Mutations in a nanobody directed at a DUF29 domain-containing protein

The site on this DUF29 domain-containing protein from Oscillatoriophycideae mixes exposed leucines with glutamates, lysines and hydroxyl side chains across helices and loops. A binder must cover the nonpolar parts without stranding polar groups that would otherwise bond to water. All structures and changes in binding described here are computed, not measured.

Target sequence: MGRSEKTAVKSLSLQITIHLLLYQFWTTERERNSNHWAAEMITFRVQLEDKLTTDLSKFLELELDNIYENARLIAEKKTGLKNLPIICPYSLTQILEKQWFPDTDNQ

Starting nanobody sequence: QVQLQQSGGGLVQAGGSLRLSCAASGRTDNPLTMGWFRQAPGKEREFVGGIKLINSTTTYADSVRGRFTISRDDAKATVYLQMNSLKPEDTAVYYCATGLAVTPLELLTDESIWGQGTQVTVSS

Numbering is sequential along each chain, not by an antibody scheme. Each design is compared with the parent sequence, the best so far, which changes only where stated.

Introducing Leu53 to Val and Ile54 to Glu in CDR2 gives a large decline in predicted binding. In the parent, Leu53 grazes target Glu97 and Ile54 rests against target Glu49; the variant has no reliable pose. A new carboxylate beside Glu49 may be repelled, although the mutations cannot be separated.

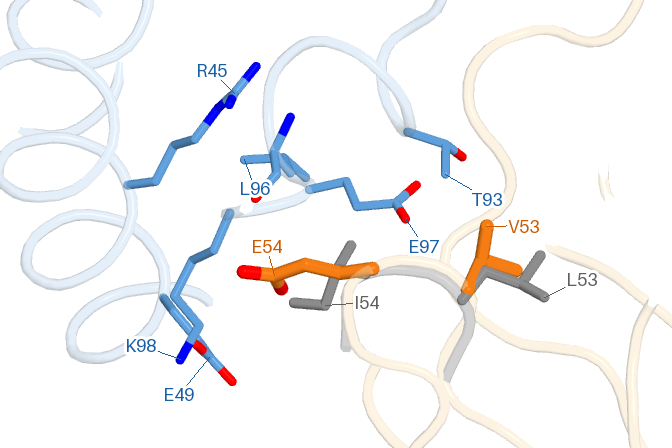
Leu53 to Val and Ile54 to Glu, overlaid on the parent pose near Glu49 and Glu97, with old side chains gray, new ones orange and target residues blue. Each close-up shows one of several predicted models, with close polar atoms joined by dashes; the text counts only contacts that most of the models share.

The modelled interaction suffers greatly with Asn55 to Arg in CDR2 and Val102 to Tyr in CDR3. Asn55 normally hydrogen bonds to target Glu49, while Val102 nestles against target Leu52, Thr53 and Thr54. No dependable complex emerges, perhaps because one or both replacements are too bulky.

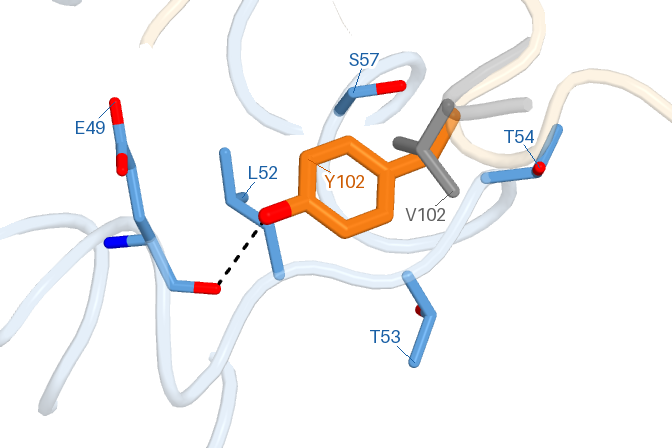
Val102 to Tyr, with target Leu52, Thr53 and Thr54.

For Asp29 to Arg in CDR1, the prediction is improved binding. Neither side chain touches the target consistently, but binder Ile54 gains a backbone-to-backbone hydrogen bond with target Lys98. Swapping negative for positive charge plausibly suits a surface carrying Glu61. This design becomes the parent sequence.

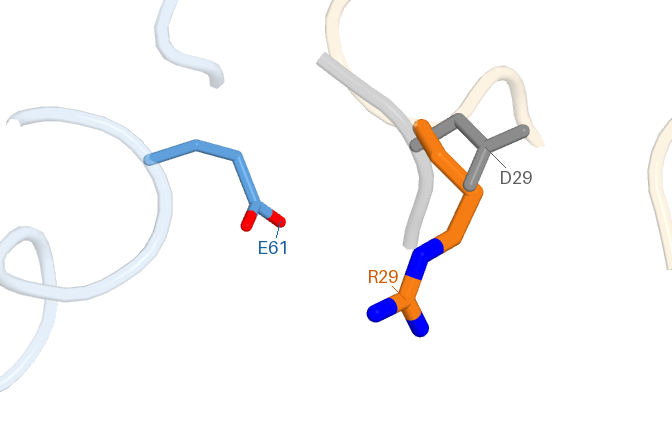
Asp29 to Arg, with target Glu61.

With Val102 to Ile applied, predicted binding is essentially maintained. Isoleucine keeps the packing against target Leu52, Thr53 and Thr54 and the backbone hydrogen bond to Thr54. Both residues are nonpolar and beta-branched, and the extra carbon apparently adds little. Valine stays.

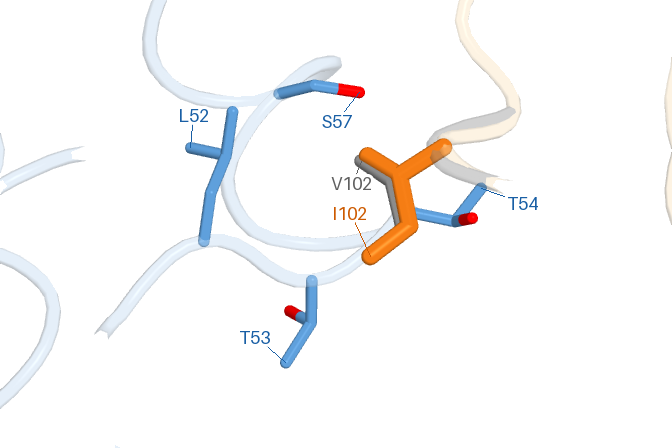
Val102 to Ile, with target Leu52, Thr53, Thr54 and Ser57.

Leu100 to Gly in CDR3 renders the modelled binder far less sticky. Leucine lies against target Lys58 and Glu61, and its backbone hydrogen bonds to target Ser57; with glycine, the binder cannot be placed reliably. Glycine probably both uncovers the hydrocarbon stems of those charged residues and loosens the loop.

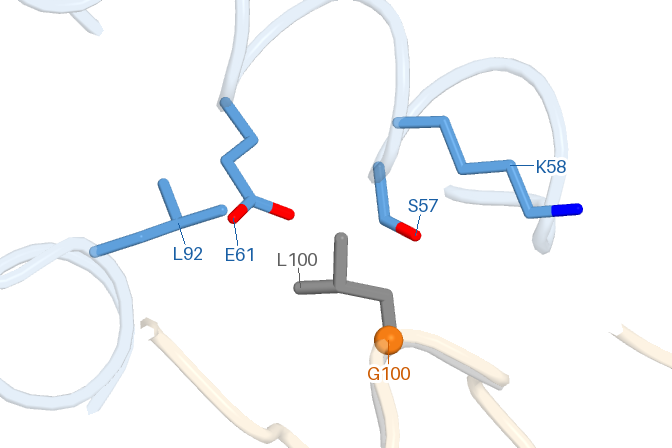
Leu100 to Gly, with target Ser57, Lys58 and Glu61.

With Arg29 to Val and Asn55 to Asp installed, the binder is expected to be far inferior. Arg29 has no persistent contact, but Asn55 hydrogen bonds to target Glu49, which aspartate would tend to repel. The loss of positive charge may also count, though the uncertain pose leaves this open.

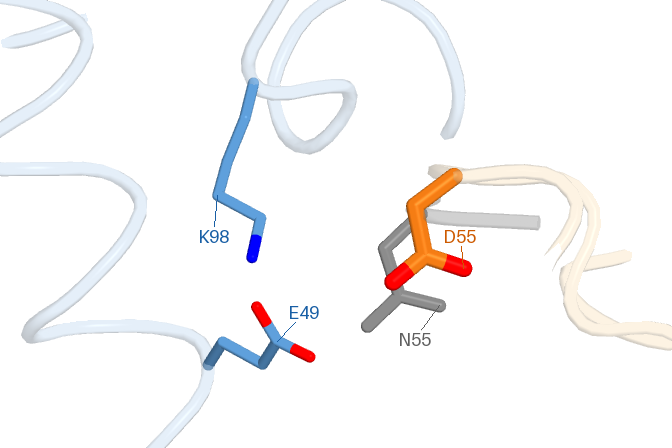
Asn55 to Asp, with target Glu49 and Lys98.

Combining Ile54 to Ala with Val102 to Gly brings a steep decline in computed binding. Ile54 in this parent meets target Glu49 and Leu96, and Val102 covers the Leu52 to Thr54 stretch. No credible pose remains, consistent with stripping nonpolar surface from both loops.

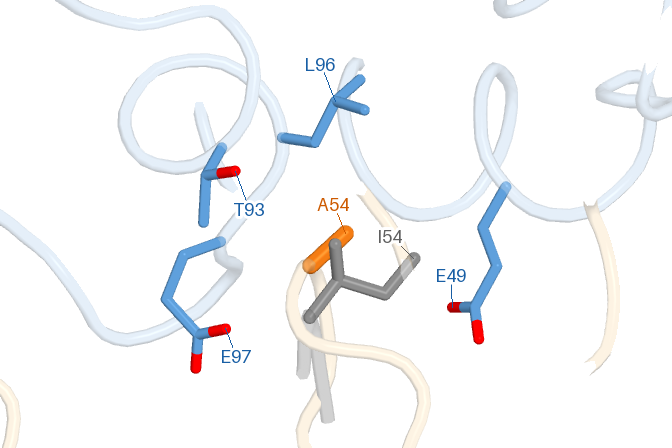
Ile54 to Ala, with target Glu49, Thr93, Leu96 and Glu97.

The predicted interaction suffers badly with Leu53 to Lys and, in CDR3, Asp110 to His. Lysine might seem a match for target Glu97, which Leu53 brushes, but mostly neutral histidine cannot replace the salt bridge from Asp110 to target Lys58. The variant's placement is unresolved.

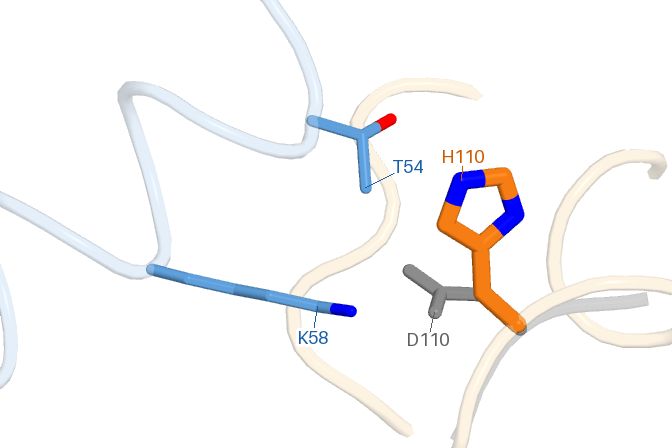
Asp110 to His, with target Thr54 and Lys58.

Modelling Asn55 to His with Glu106 to Arg in CDR3 indicates severely impaired binding. The original side chains hydrogen bond to target Glu49 and Thr54, respectively, and the variant finds no convincing pose. Arginine cannot accept a hydrogen bond as glutamate does, which may contribute.

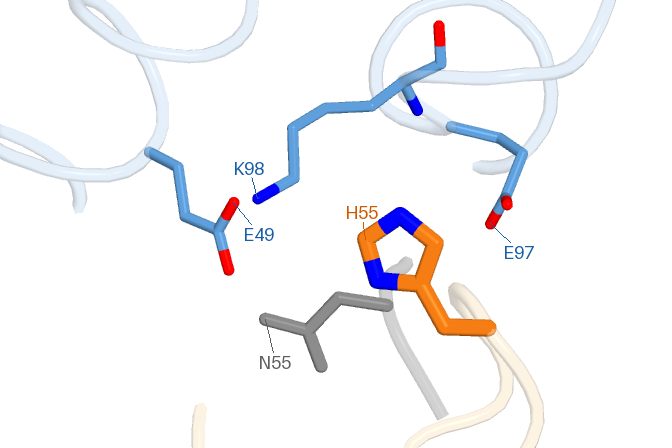
Asn55 to His, with target Glu49, Glu97 and Lys98.

With Ala101 to Lys and Asp110 to Leu applied in CDR3, predicted binding is greatly reduced. Ala101 only skims target Thr54, while Asp110 pairs with target Lys58. Adding positive charge near that lysine while removing its partner could explain why no stable arrangement is found.

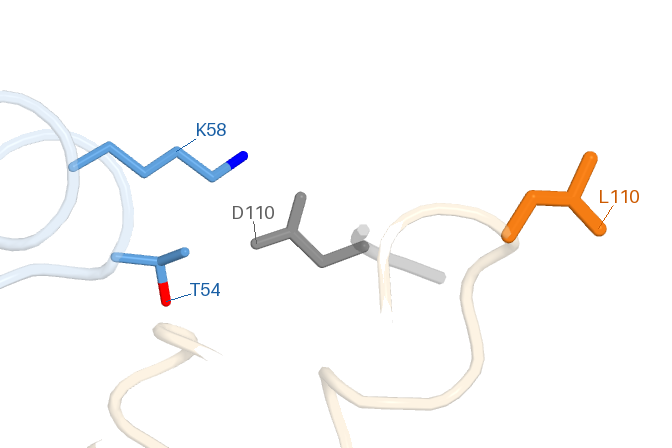
Asp110 to Leu, overlaid on the parent pose beside target Thr54 and Lys58.

Arg29 to Asn together with Glu106 to Gly makes the binder much less adhesive in the model. Arg29 has no lasting contact to lose, whereas glycine removes the carboxylate that bonds to target Thr54. The pose becomes unreliable, and either mutation could be responsible.

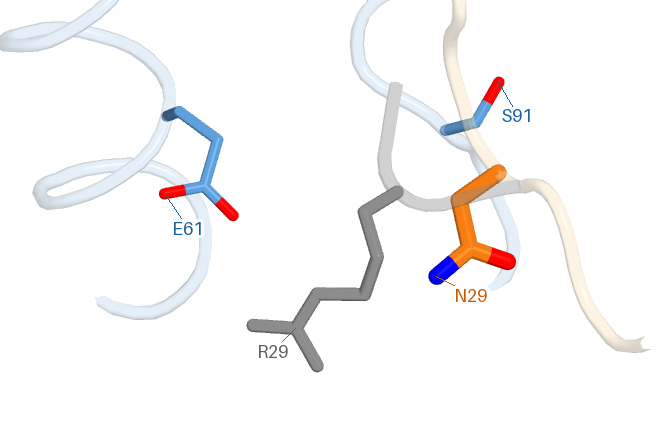
Arg29 to Asn, overlaid on the parent pose near target Glu61 and Ser91.

With Ile54 to Val and Asn55 to Gly installed, the binder is predicted to be superior. These positions give up their contacts with target Glu49 and Lys98. Val54 instead lies against target Thr93, Leu96 and Glu97, and the Gly55 backbone hydrogen bonds to Glu97. Binder Leu32 also reaches target Leu92, and binder Asp74 no longer sits near the like-charged Glu97. The smaller pair may let CDR2 settle differently, but neither mutation can be credited alone. Both enter the parent sequence.

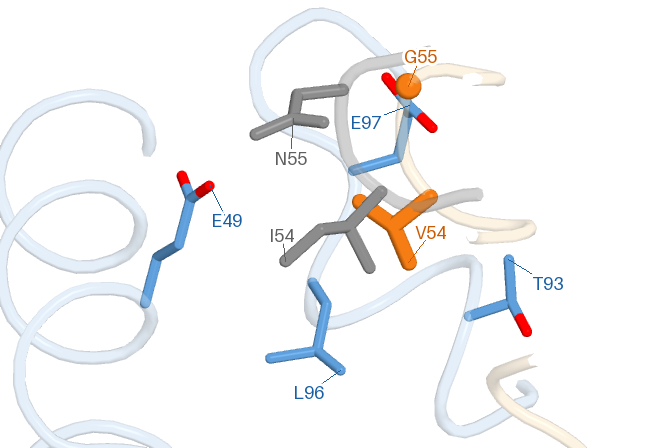
Ile54 to Val and Asn55 to Gly, with target Glu49, Thr93, Leu96 and Glu97.

Introducing Gly55 to Asp and Ala101 to Leu produces a sharp fall in predicted binding. Aspartate puts negative charge where glycine bonds to target Glu97, and leucine adds bulk where alanine just reaches target Thr54. Repulsion or crowding could underlie the lack of a trustworthy pose.

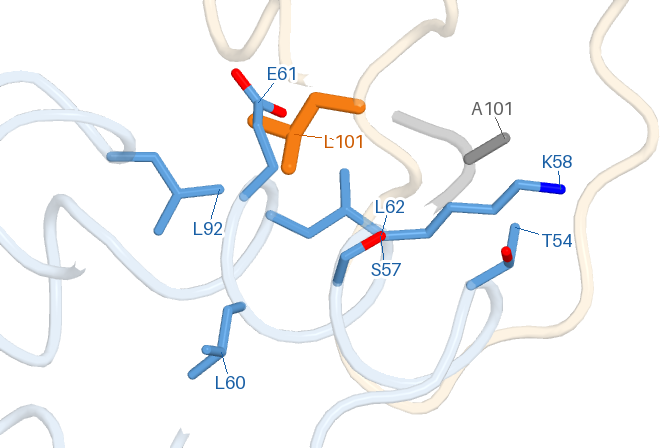
Ala101 to Leu, overlaid on the parent pose near target Thr54, Ser57, Lys58 and Glu61.

The computed interaction is practically unaffected by Val102 to Ile in this newer parent. The contacts with target Leu52, Thr53 and Thr54 again persist, backbone hydrogen bond included, suggesting that the two side chains are interchangeable here. Valine is retained.

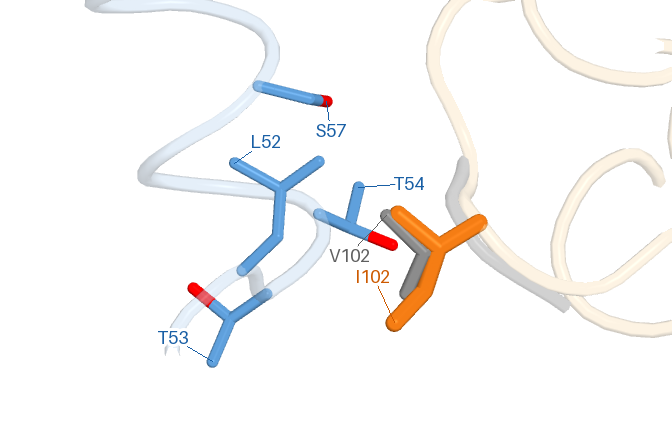
Val102 to Ile in the newer parent, with target Leu52, Thr53 and Thr54.

For Pro31 to Leu in CDR1 with Leu105 to Arg in CDR3, the model returns improved binding. The backbone hydrogen bond from position 31 to target Thr93 gives way to a glancing contact, and position 105 makes no regular contact before or after. Binder Arg29 now leans on target Ser91, possibly because CDR1 is freer without proline, but the contacts do not fully explain the gain. Both mutations are carried forward.

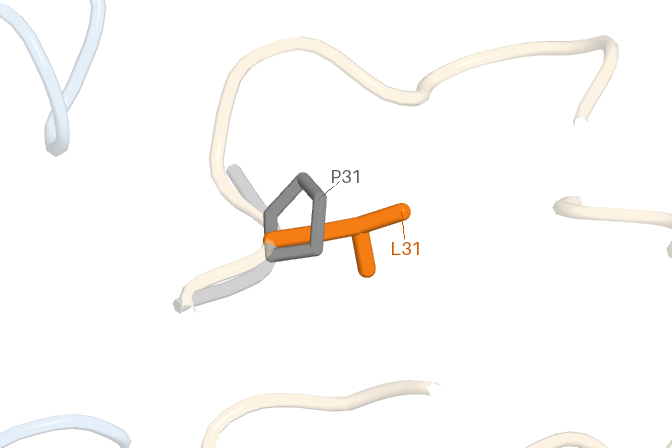
Pro31 to Leu, with no target residue near enough to be drawn.

With Arg29 to Asn and Ala101 to Gln applied, predicted binding is reduced. Arg29 in this parent hydrogen bonds to the backbone of target Tyr90. Asn29 keeps the packing on target Ser91 and bonds through its own backbone to Ser91 and Thr93, while Gln101 presses more fully on target Thr54. These contacts do not account for the decline; the lost positive charge might.

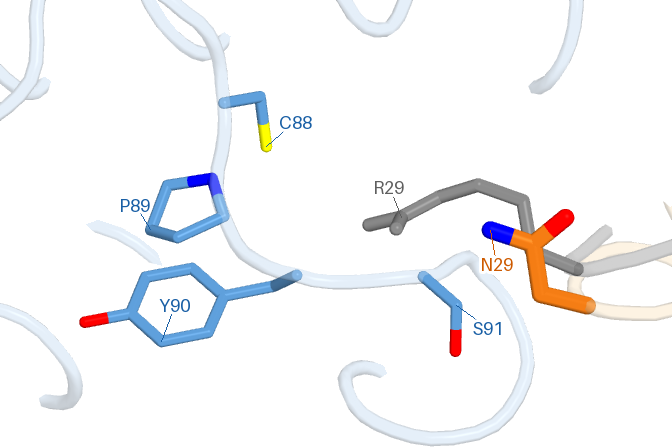
Arg29 to Asn, with target Cys88, Pro89, Tyr90 and Ser91.

Asn30 to Leu in CDR1 with Val102 to Ala leaves the modelled binder far less sticky. Leu30 still lies against target Glu61 and Leu92 but cannot make asparagine's hydrogen bond to the Leu92 backbone. Ala102 keeps its backbone bond to target Thr54, yet packs only against Thr53. Binder Leu100 also loses its bond to target Ser57. A new backbone bond between binder Arg29 and target Leu92 apparently does not compensate.

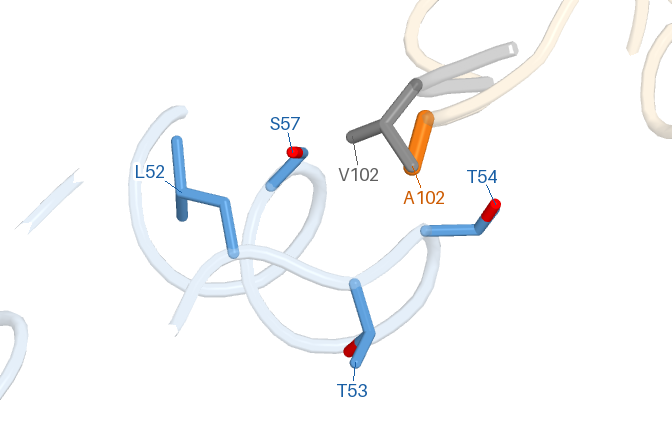
Val102 to Ala, with target Leu52, Thr53, Thr54 and Ser57.

With Leu32 to Pro in CDR1 and Gly55 to Phe installed, the binder is expected to be much inferior. Leu32 covers target Leu92 and Leu96, and Gly55 bonds to target Glu97. Proline could distort CDR1 and phenylalanine could crowd CDR2, but no well-defined complex is available to confirm either.

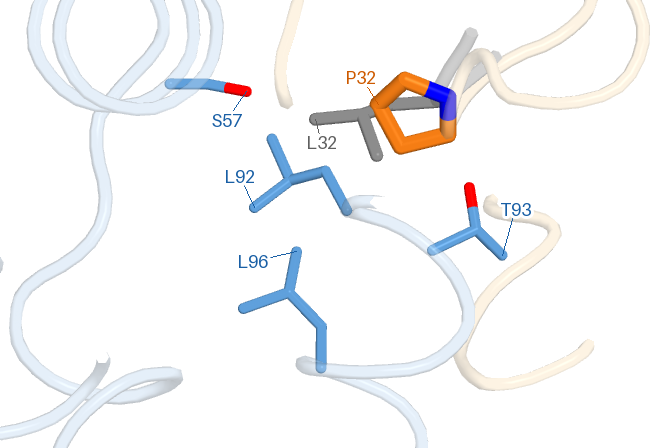
Leu32 to Pro, with target Leu92, Thr93 and Leu96.

The best design carries Asp29 to Arg, Pro31 to Leu, Ile54 to Val, Asn55 to Gly and Leu105 to Arg. It is predicted to bind far better than the starting nanobody, with a confidently modelled interface.

Final sequence: QVQLQQSGGGLVQAGGSLRLSCAASGRTRNLLTMGWFRQAPGKEREFVGGIKLVGSTTTYADSVRGRFTISRDDAKATVYLQMNSLKPEDTAVYYCATGLAVTPRELLTDESIWGQGTQVTVSS

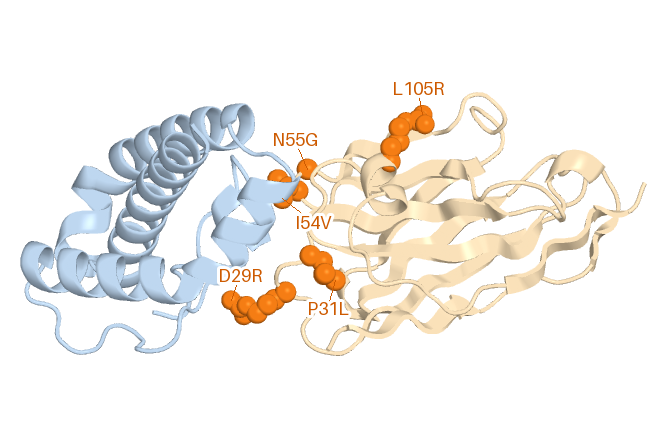
The final complex, with the target pale blue, the binder pale orange and side chains that differ from the start as orange spheres.

The predictions favor aliphatic side chains at the binder's main packing positions: Leu100 against target Lys58 and Glu61, valine or isoleucine at 102 against target Leu52 to Thr54, and Leu32 over target Leu92 and Leu96. In CDR2 they favor the compact Val54 and Gly55 pair beside target Thr93, Leu96 and Glu97. Around this packing, Arg29 and Asn30 offer hydrogen bond donors to the target backbone at Tyr90 and Leu92, and Glu106 offers an acceptor to target Thr54. Asp110 is worth keeping, although its salt bridge is not among the final contacts.

The clearest mutation to avoid is glycine at 100. Also disfavored, though only ever tried in pairs, are acidic residues at 54 or 55, bulky ones at 55 or 101, much smaller or aromatic ones at 102, and loss of the carboxylates at 106 and 110.